# Recognizing a mixed polar and nonpolar surface on a RelE/ParE toxin

An antibody approaching this site must cover hydrocarbon without leaving nearby charges unpaired. The target, a type II toxin-antitoxin system RelE/ParE family toxin from the Parcubacteria group, presents a largely helical surface where nonpolar side chains lie among polar and charged ones.

Target: MFEISFDSRALKDLQTIPRQSALLLSKVLAIMEGNPFAPELRVKKLEDPLVGYRVRKGDYRILFEVVGKKVFVYAIRHRKDAYR

Starting antibody Fv: VH: DVQLQESGPSLVKPSQTLSLTCSVTGDSITNNAWSWIRKFPGNRLEYMGFVFFRGLAIYNPSLKSRISITRDTSKNQYYLDLNSVTTEDTATYYCANGEDDYWGQGTLVTVSA VL: DIVLTQSPATLSVTPGNSVSLSCRASQSVGNALHWYQQKSHESPRLLIKYAKTLESGIPSRFSGSGSGTDFTLSINSVETEDFGMYFCQQLGRFPETFGGGTKLEIK

The predicted pose of the binder on its target:
Amino acid sequence: MFEISFDSRALKDLQTIPRQSALLLSKVLAIMEGNPFAPELRVKKLEDPLVGYRVRKGDYRILFEVVGKKVFVYAIRHRKDAYR
Amino acid sequence: DVQLQESGPSLVKPSQTLSLTCSVTGDSITNNAWSWIRKFPGNRLEYMGFVFFRGLAIYNPSLKSRISITRDTSKNQYYLDLNSVTTEDTATYYCANGEDDYWGQGTLVTVSA
Amino acid sequence: DIVLTQSPATLSVTPGNSVSLSCRASQSVGNALHWYQQKSHESPRLLIKYAKTLESGIPSRFSGSGSGTDFTLSINSVETEDFGMYFCQQLGRFPETFGGGTKLEIK
Repeated sequence: MFEISFDSRALKDLQTIPRQSALLLSKVLAIMEGNPFAPELRVKKLEDPLVGYRVRKGDYRILFEVVGKKVFVYAIRHRKDAYR
Repeated sequence: DVQLQESGPSLVKPSQTLSLTCSVTGDSITNNAWSWIRKFPGNRLEYMGFVFFRGLAIYNPSLKSRISITRDTSKNQYYLDLNSVTTEDTATYYCANGEDDYWGQGTLVTVSA
Repeated sequence: DIVLTQSPATLSVTPGNSVSLSCRASQSVGNALHWYQQKSHESPRLLIKYAKTLESGIPSRFSGSGSGTDFTLSINSVETEDFGMYFCQQLGRFPETFGGGTKLEIK
């Protein structure tokens, strides 16, 4: 029931992601459409200076904010690069 | 068992758009990533791109201005459109699932005047 | 783009003997390398995934080894149905790329 949208930078992040990771992330994104805070996602709130929340899957993290029924994905980061 | 089947024209003229369909049975198109790969004369393989979550697609940069991969979940199909083809696009085109363990049989597309 | 170099280009073998096929990557791909077999007029068949994992339904005479830049596909006691083309594919770095292939033929 949530609408997922991507910032242009997050879309660019996806363009170079390995296919195996894209597959894993798509399963996470599908769960987030039902509930972005579903227990199985183990969502964590980000601390300053980062904004919003993150979900980790495999080598990648999805960074997002939630406003009403919209999930705004603003970055997809490799775990080695997550705080850049 | 997942099965993939390519369909489309076997002959396309230069400058036209090459359009292919992959029909998927045994799995929902929404549950995976779905690829297009081609094999040129001389046995060179090229990974073209894939479509996944909500129709987002990722393309080989060598093709990005010419390629479009889309899907239709109601038909359980996904598609390749390759614009402005030349004779160098003559190849056997394959569709495959995201894990690479199921491939279509391949379809030869010849680009010729 | 990562270049995968397969060697030898052609390998002639008598059935019953064992062979090793090489795939070398221009940069490290970790373990993200698959091996395929392709016979004439057929689609590629996945044999080994992630360098070492035998795909379900593939005979145990096939095995994979290596990591980083150097990878090997081994076939113990080659059978007549094993003749054909063998390709490696890397999926560690975008865009994914394939090697040029090794033709395994009867001696």

Numbering is sequential along each chain. Residues marked heavy or light belong to the antibody, and all others to the target. Every structure here, like every gain, loss or tie, is a computational estimate rather than a measurement.

Initially, target Arg19 forms salt bridges with heavy Asp100 and light Glu96, and hydrogen bonds with heavy Ser35 and Tyr47. Heavy CDR-H2 spreads across Phe6, Leu14, Ala22 and Leu29 and pairs with Glu33. Each step modifies the best design so far, the working design, and is judged against it.

## Step 1: heavy N31R + F52D + D100N

Heavy N31R + F52D + D100N is predicted to be strongly deleterious. No reliable pose emerges. Heavy Asn31 had no steady contact, but heavy Phe52 covered Ala22 and heavy Asp100 paired with Arg19. Putting charge beside a methyl group and neutralizing a salt-bridge partner are both plausible costs, inseparable here.

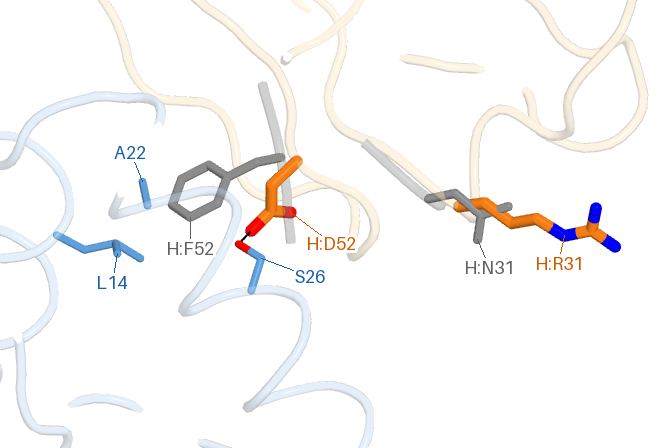
Heavy F52D and N31R with target Leu14, Ala22 and Ser26, showing old side chains in gray, new ones in orange and target residues in blue. These views use one predicted model apiece and draw its polar contacts as dashes; the discussion ignores those that don't recur across predictions.

## Step 2: heavy E99D

Heavy E99D is superior by the score and becomes the working design. In CDR-H3, the glutamate had no steady partner, and the aspartate only grazes Leu23. Shortening the side chain while keeping its charge may suit the loop, but so faint a contact hardly explains the gain.

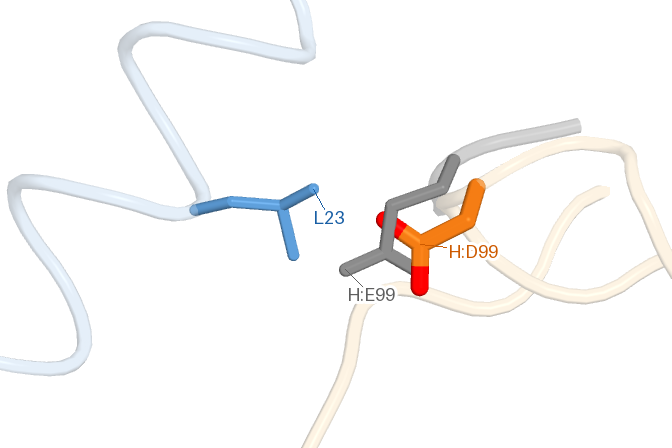
Heavy E99D with target Leu23.

## Step 3: heavy F50D + light F94I

Heavy F50D + light F94I is predicted to bind far worse. The complex cannot be placed with confidence. Heavy Phe50 lay against Arg19 and Ala22, and light Phe94 against Thr16. Aspartate might attract arginine, but cannot replace a ring's broad nonpolar face; the isoleucine's share of the loss is unknown.

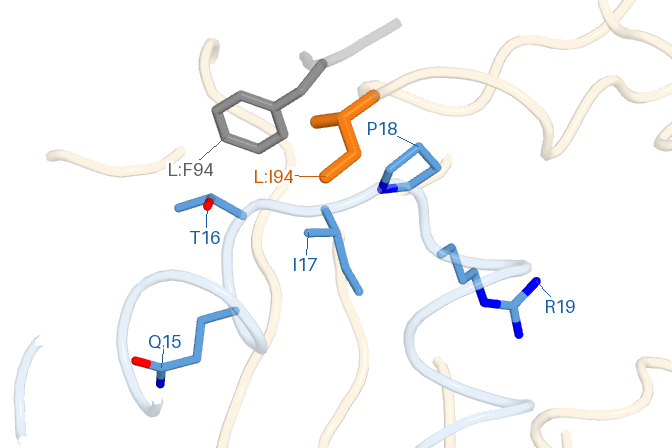
Light F94I with target residues Gln15 through Arg19.

## Step 4: heavy R54N

On its own, heavy R54N is far inferior by the score. The CDR-H2 arginine formed a salt bridge with Glu33, and the variant has no dependable pose. Asparagine, short and neutral, probably lacks the reach to engage this end of the site.

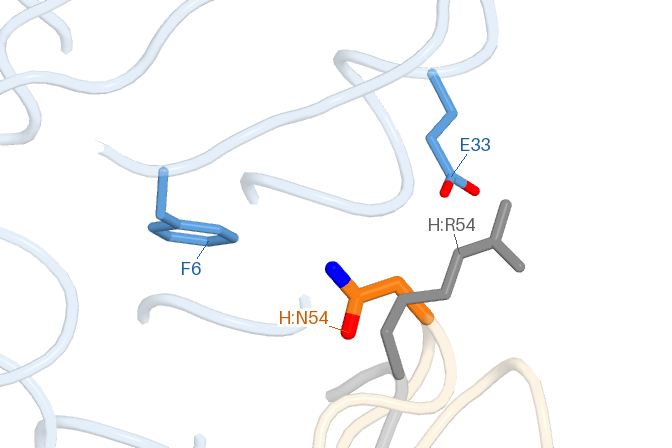
Heavy R54N with target Phe6 and Glu33.

## Step 5: heavy F50L

Heavy F50L is predicted to be strongly deleterious. Leucine still meets Arg19 but loses Ala22, and the pose shifts. Heavy Phe53 leaves Phe6 and gains Lys27, heavy Ser35 loses its hydrogen bond to Arg19, and other packing rearranges. Hydrophobicity alone seems insufficient: the ring's shape apparently lets it span Arg19 and Ala22.

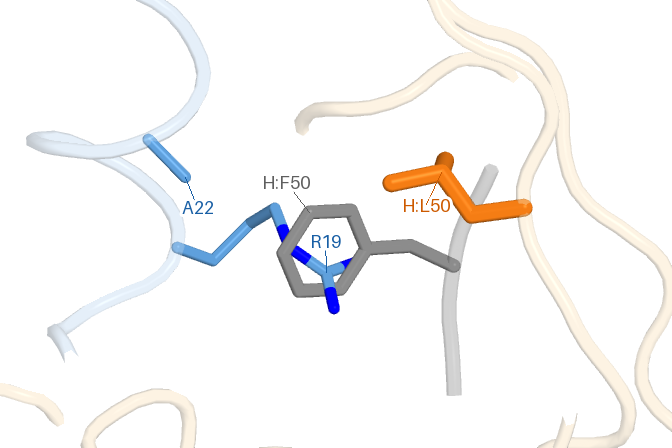
Heavy F50L with target Arg19 and Ala22.

## Step 6: heavy S35D + light Y50H + Q89V

Heavy S35D + light Y50H + Q89V scores far below the working design. No trustworthy pose remains. Heavy Ser35 had hydrogen-bonded to Arg19, light Gln89 had brushed it, and light Tyr50 had both packed against and hydrogen-bonded to Gln20. Another carboxylate near Arg19 could be costly to bury, though any of these substitutions may be responsible.

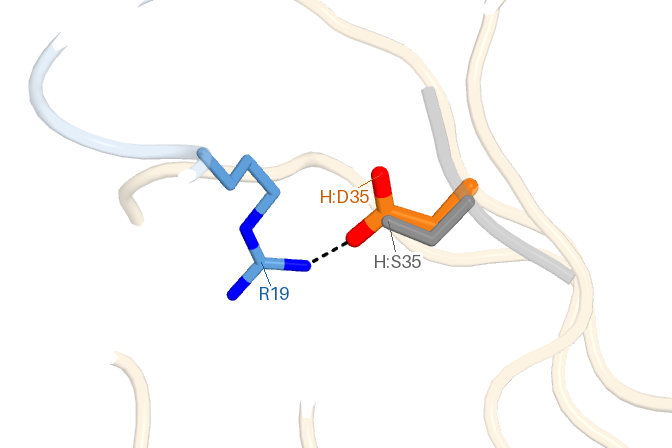
Heavy S35D with target Arg19.

## Step 7: heavy I58M

With heavy I58M, the antibody is predicted to bind worse. Methionine keeps this CDR-H2 position's packing on Leu14 and adds Gln15, while the heavy Gly98 backbone gains a hydrogen bond to Arg19. The contacts do not account for the decline; perhaps compact, branched isoleucine fits better than a flexible chain.

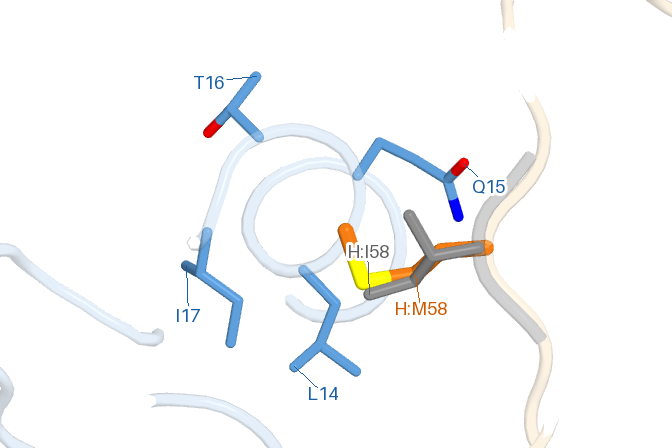
Heavy I58M with target Leu14, Gln15, Thr16 and Ile17.

## Step 8: heavy F50Y + F53L

Heavy F50Y + F53L is inferior by the score. Heavy Tyr50 retains Arg19 but, like leucine before it, loses Ala22. Heavy Phe53 covered Phe6, Ser26, Leu29 and Glu33, whereas leucine reaches only Ser26. Heavy Phe52 gains Ser26 and the heavy Gly98 backbone bonds to Arg19, apparently without compensating. Either substitution could carry the penalty.

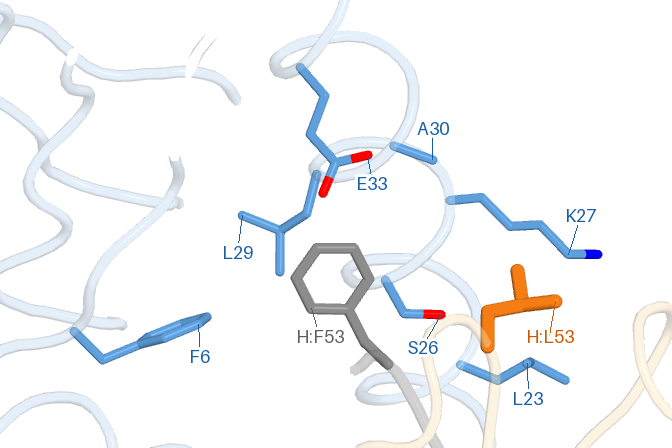
Heavy F53L with target Phe6, Ser26, Leu29, Glu33 and neighbors.

## Step 9: heavy S35Y + I58P + D100R

A large loss is predicted for heavy S35Y + I58P + D100R. The model finds no convincing pose. Around Arg19, a bulky ring replaces a small hydrogen-bonding partner and a like charge replaces an opposite one. Proline, taking over from the isoleucine on Leu14, may also distort the backbone.

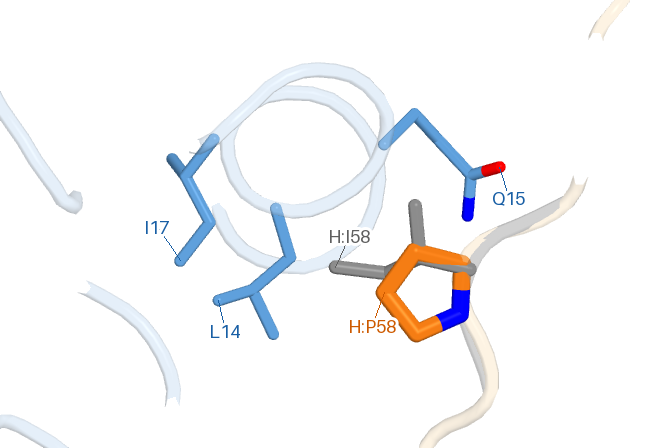
Heavy I58P, laid onto the earlier design's pose, with target Leu14, Gln15 and Ile17.

## Step 10: heavy A57Q

Heavy A57Q is predicted to be deleterious. The CDR-H2 alanine lightly touched Gln15, while glutamine has no steady partner. Arg19 trades its hydrogen bond with heavy Ser35 for one with the heavy Gly98 backbone. Any cost appears indirect, and the contacts leave it unexplained.

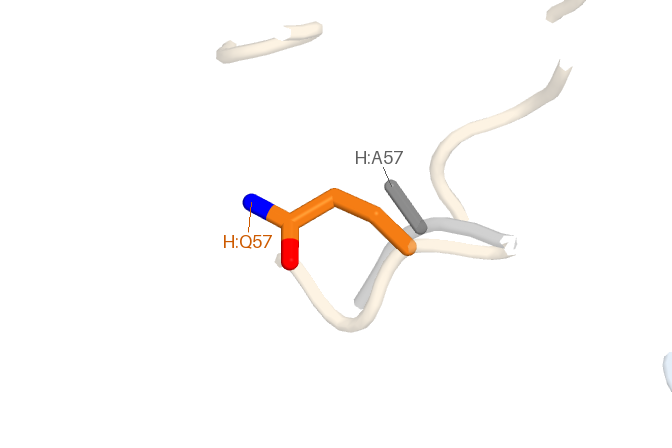
Heavy A57Q, with no target residue close enough to be drawn.

## Step 11: heavy G98L + light F94Q

Heavy G98L + light F94Q is predicted to be beneficial, and both are carried forward. In CDR-H3, leucine packs against Arg19, which glycine only skimmed. In CDR-L3, glutamine preserves the Thr16 packing and hydrogen-bonds to the Ile17 backbone, which phenylalanine's side chain cannot do.

Arg19 gains packing from heavy Ala33 but loses the heavy Ser35 hydrogen bond, heavy Tyr47 packing and heavy Asp100 salt bridge. The heavy Ala57 backbone now bonds to Gln15. Covering the arginine's aliphatic stem and satisfying the target's backbone plausibly outweigh the losses, although neither substitution is isolated.

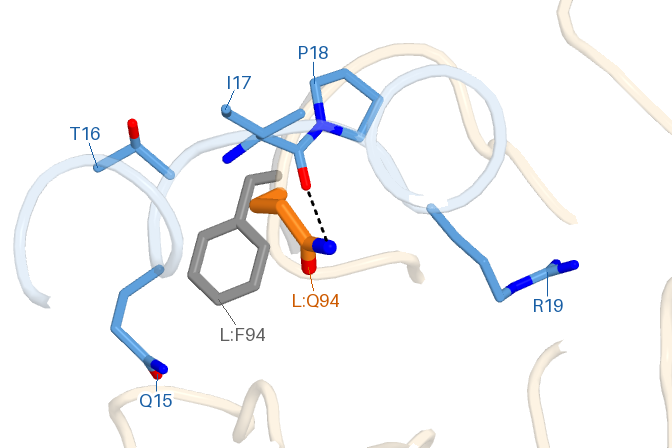
Light F94Q with target residues Gln15 through Arg19.

## Step 12: heavy N32H + A57T + light K52T

Heavy N32H + A57T + light K52T is predicted to bind better and becomes the working design. Direct contacts are unchanged: heavy position 32 grazes Leu23, heavy 57 keeps its backbone bond to Gln15, and light 52 has no steady partner. Heavy Phe52 and Leu56, however, gain packing on Leu14, suggesting that CDR-H2 settles more closely.

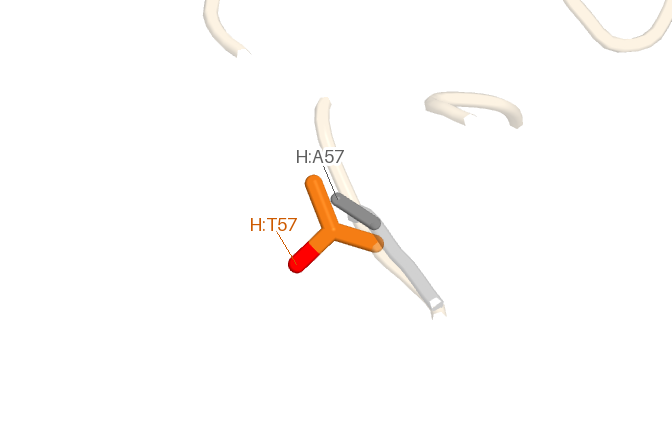
Heavy A57T, with no target residue near enough to appear.

## Step 13: heavy I58W

Heavy I58W proves far inferior by the score. Tryptophan packs on Gln15 and hydrogen-bonds to its backbone, but abandons Leu14. Heavy Leu56 moves from Leu14 to Leu11, heavy Phe50 loses Ala22, and the heavy Tyr59 backbone loses its bond to Gln15. The indole seems too large, disturbing its neighbors' fit.

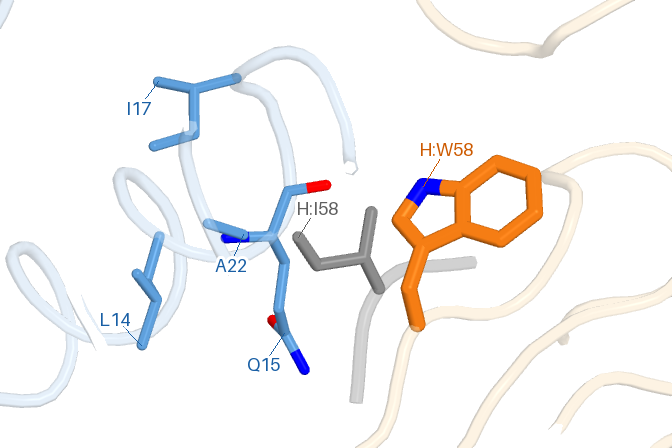
Heavy I58W with target Leu14, Gln15, Ile17 and Ala22.

## Step 14: heavy S35W + F53L

Heavy S35W + F53L is predicted to bind much worse. Tryptophan packs against Arg19, which serine now scarcely touched, but heavy Ala33 loses Arg19 and Leu23, and heavy Phe50 loses Ala22. Heavy Leu53 keeps Ser26 and Ala30 while giving up Leu29 and Glu33. Crowding around Arg19 is a plausible cause, though not separately tested.

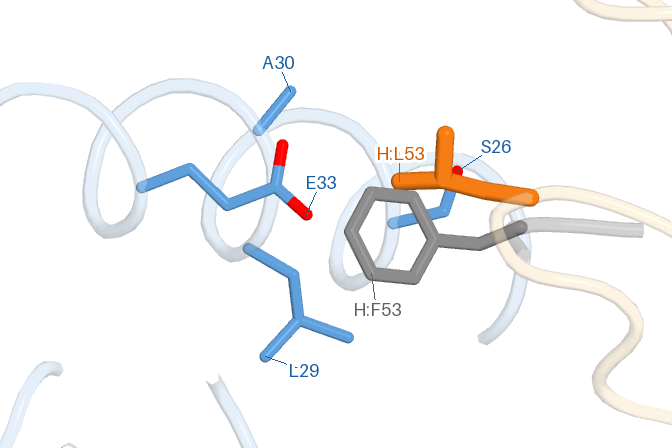
Heavy F53L with target Ser26, Leu29, Ala30 and Glu33.

## Step 15: heavy F52L + light E96V

For heavy F52L + light E96V, the predicted effect is severely deleterious. No pose is credible. Heavy Phe52 had spanned Leu14 and Ala22, and light Glu96 had packed against Arg19 and paired with its charge. Valine cannot balance that charge, and leucine offers less surface; either could matter.

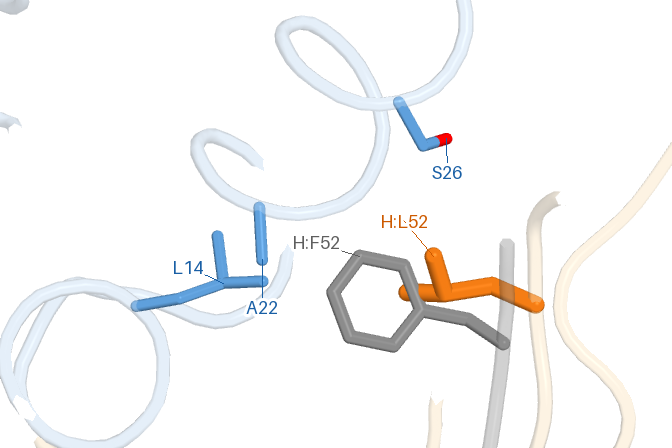
Heavy F52L with target Leu14, Ala22 and Ser26.

## Step 16: heavy R54Y

Heavy R54Y is predicted to be about neutral and is not retained. Tyrosine replaces the Glu33 salt bridge with packing and a hydrogen bond, and also packs on Ile4 and bonds to its backbone. Heavy Phe53 loses Glu33. Considering the asparagine result, reach and hydrogen bonding seem more important here than positive charge.

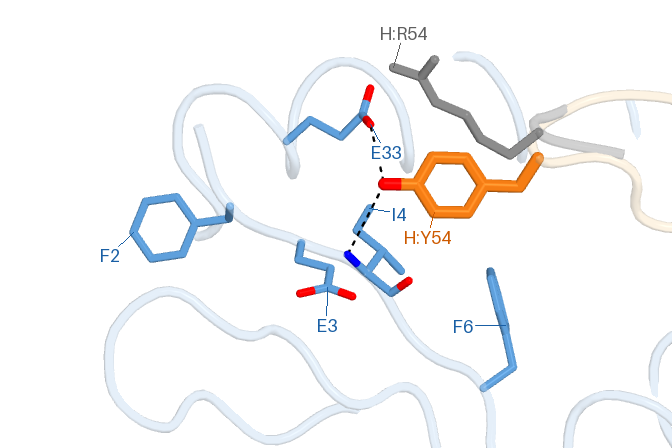
Heavy R54Y with target Ile4, Phe6, Glu33 and neighbors.

## Step 17: heavy F53S + T57H + light G92E

Heavy F53S + T57H + light G92E roughly ties with the working design, which stays unchanged. Serine keeps only Ser26, surrendering Leu29, Ala30 and Glu33, and heavy Ala33 loses Leu23. Heavy His57 preserves the backbone bond to Gln15, and light Glu92, like glycine, merely brushes Pro18. The heavy Phe53 ring thus looks dispensable in this combination, which cautions against blaming it for steps 8 and 14.

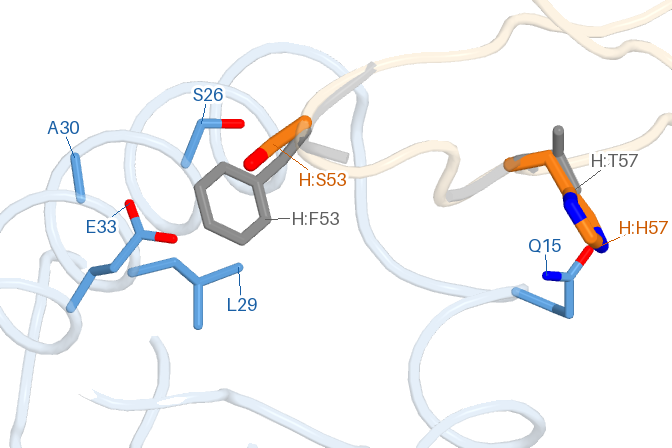
Heavy F53S and T57H with target Gln15, Ser26, Leu29, Ala30 and Glu33.

## What the site asks of a binder

The best design comes from step 12 and carries heavy N32H + A57T + G98L + E99D and light K52T + F94Q. It is far superior to the start by the score, with a confidently modelled interface.

Final Fv: VH: DVQLQESGPSLVKPSQTLSLTCSVTGDSITNHAWSWIRKFPGNRLEYMGFVFFRGLTIYNPSLKSRISITRDTSKNQYYLDLNSVTTEDTATYYCANLDDDYWGQGTLVTVSA VL: DIVLTQSPATLSVTPGNSVSLSCRASQSVGNALHWYQQKSHESPRLLIKYATTLESGIPSRFSGSGSGTDFTLSINSVETEDFGMYFCQQLGRQPETFGGGTKLEIK

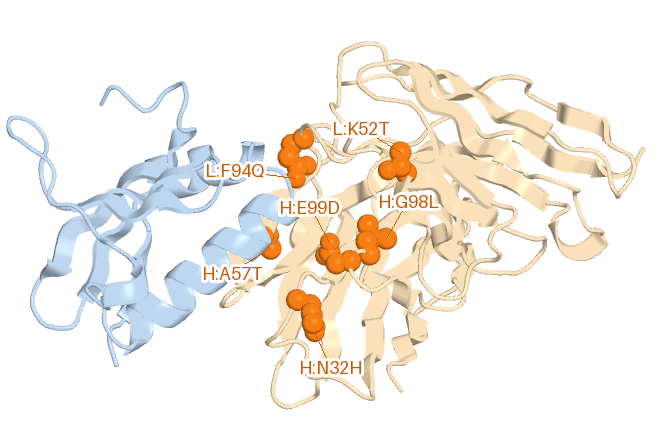
The final complex, with the target in pale blue, the binder in pale orange and side chains that differ from the start as orange spheres.

The predictions favor surrounding target Arg19 with both hydrocarbon and negative charge. In the final model, heavy Ala33, Phe50 and Leu98 pack against it, while heavy Asp99 and light Glu96 form salt bridges. Around Leu14 and Ala22, they favor a close nonpolar fit: phenylalanine at heavy 50, where even leucine fails, and isoleucine at heavy 58, supported by heavy Phe52 and Leu56.

At the polar margins, the preferred model bonds light Gln94 to the Ile17 backbone, and the heavy 57 and 59 backbones to Gln15. Glu33 is best met by a long, hydrogen-bonding side chain at heavy 54, either arginine or tyrosine. Heavy 53 appears more negotiable than its extensive packing suggests.

The predictions disfavor a short amide at heavy 54 and flexible or oversized replacements at heavy 58. On the weaker evidence of combined substitutions, they also discourage bulk or charge at heavy 35, replacing heavy Phe52, and removing acidic side chains around Arg19.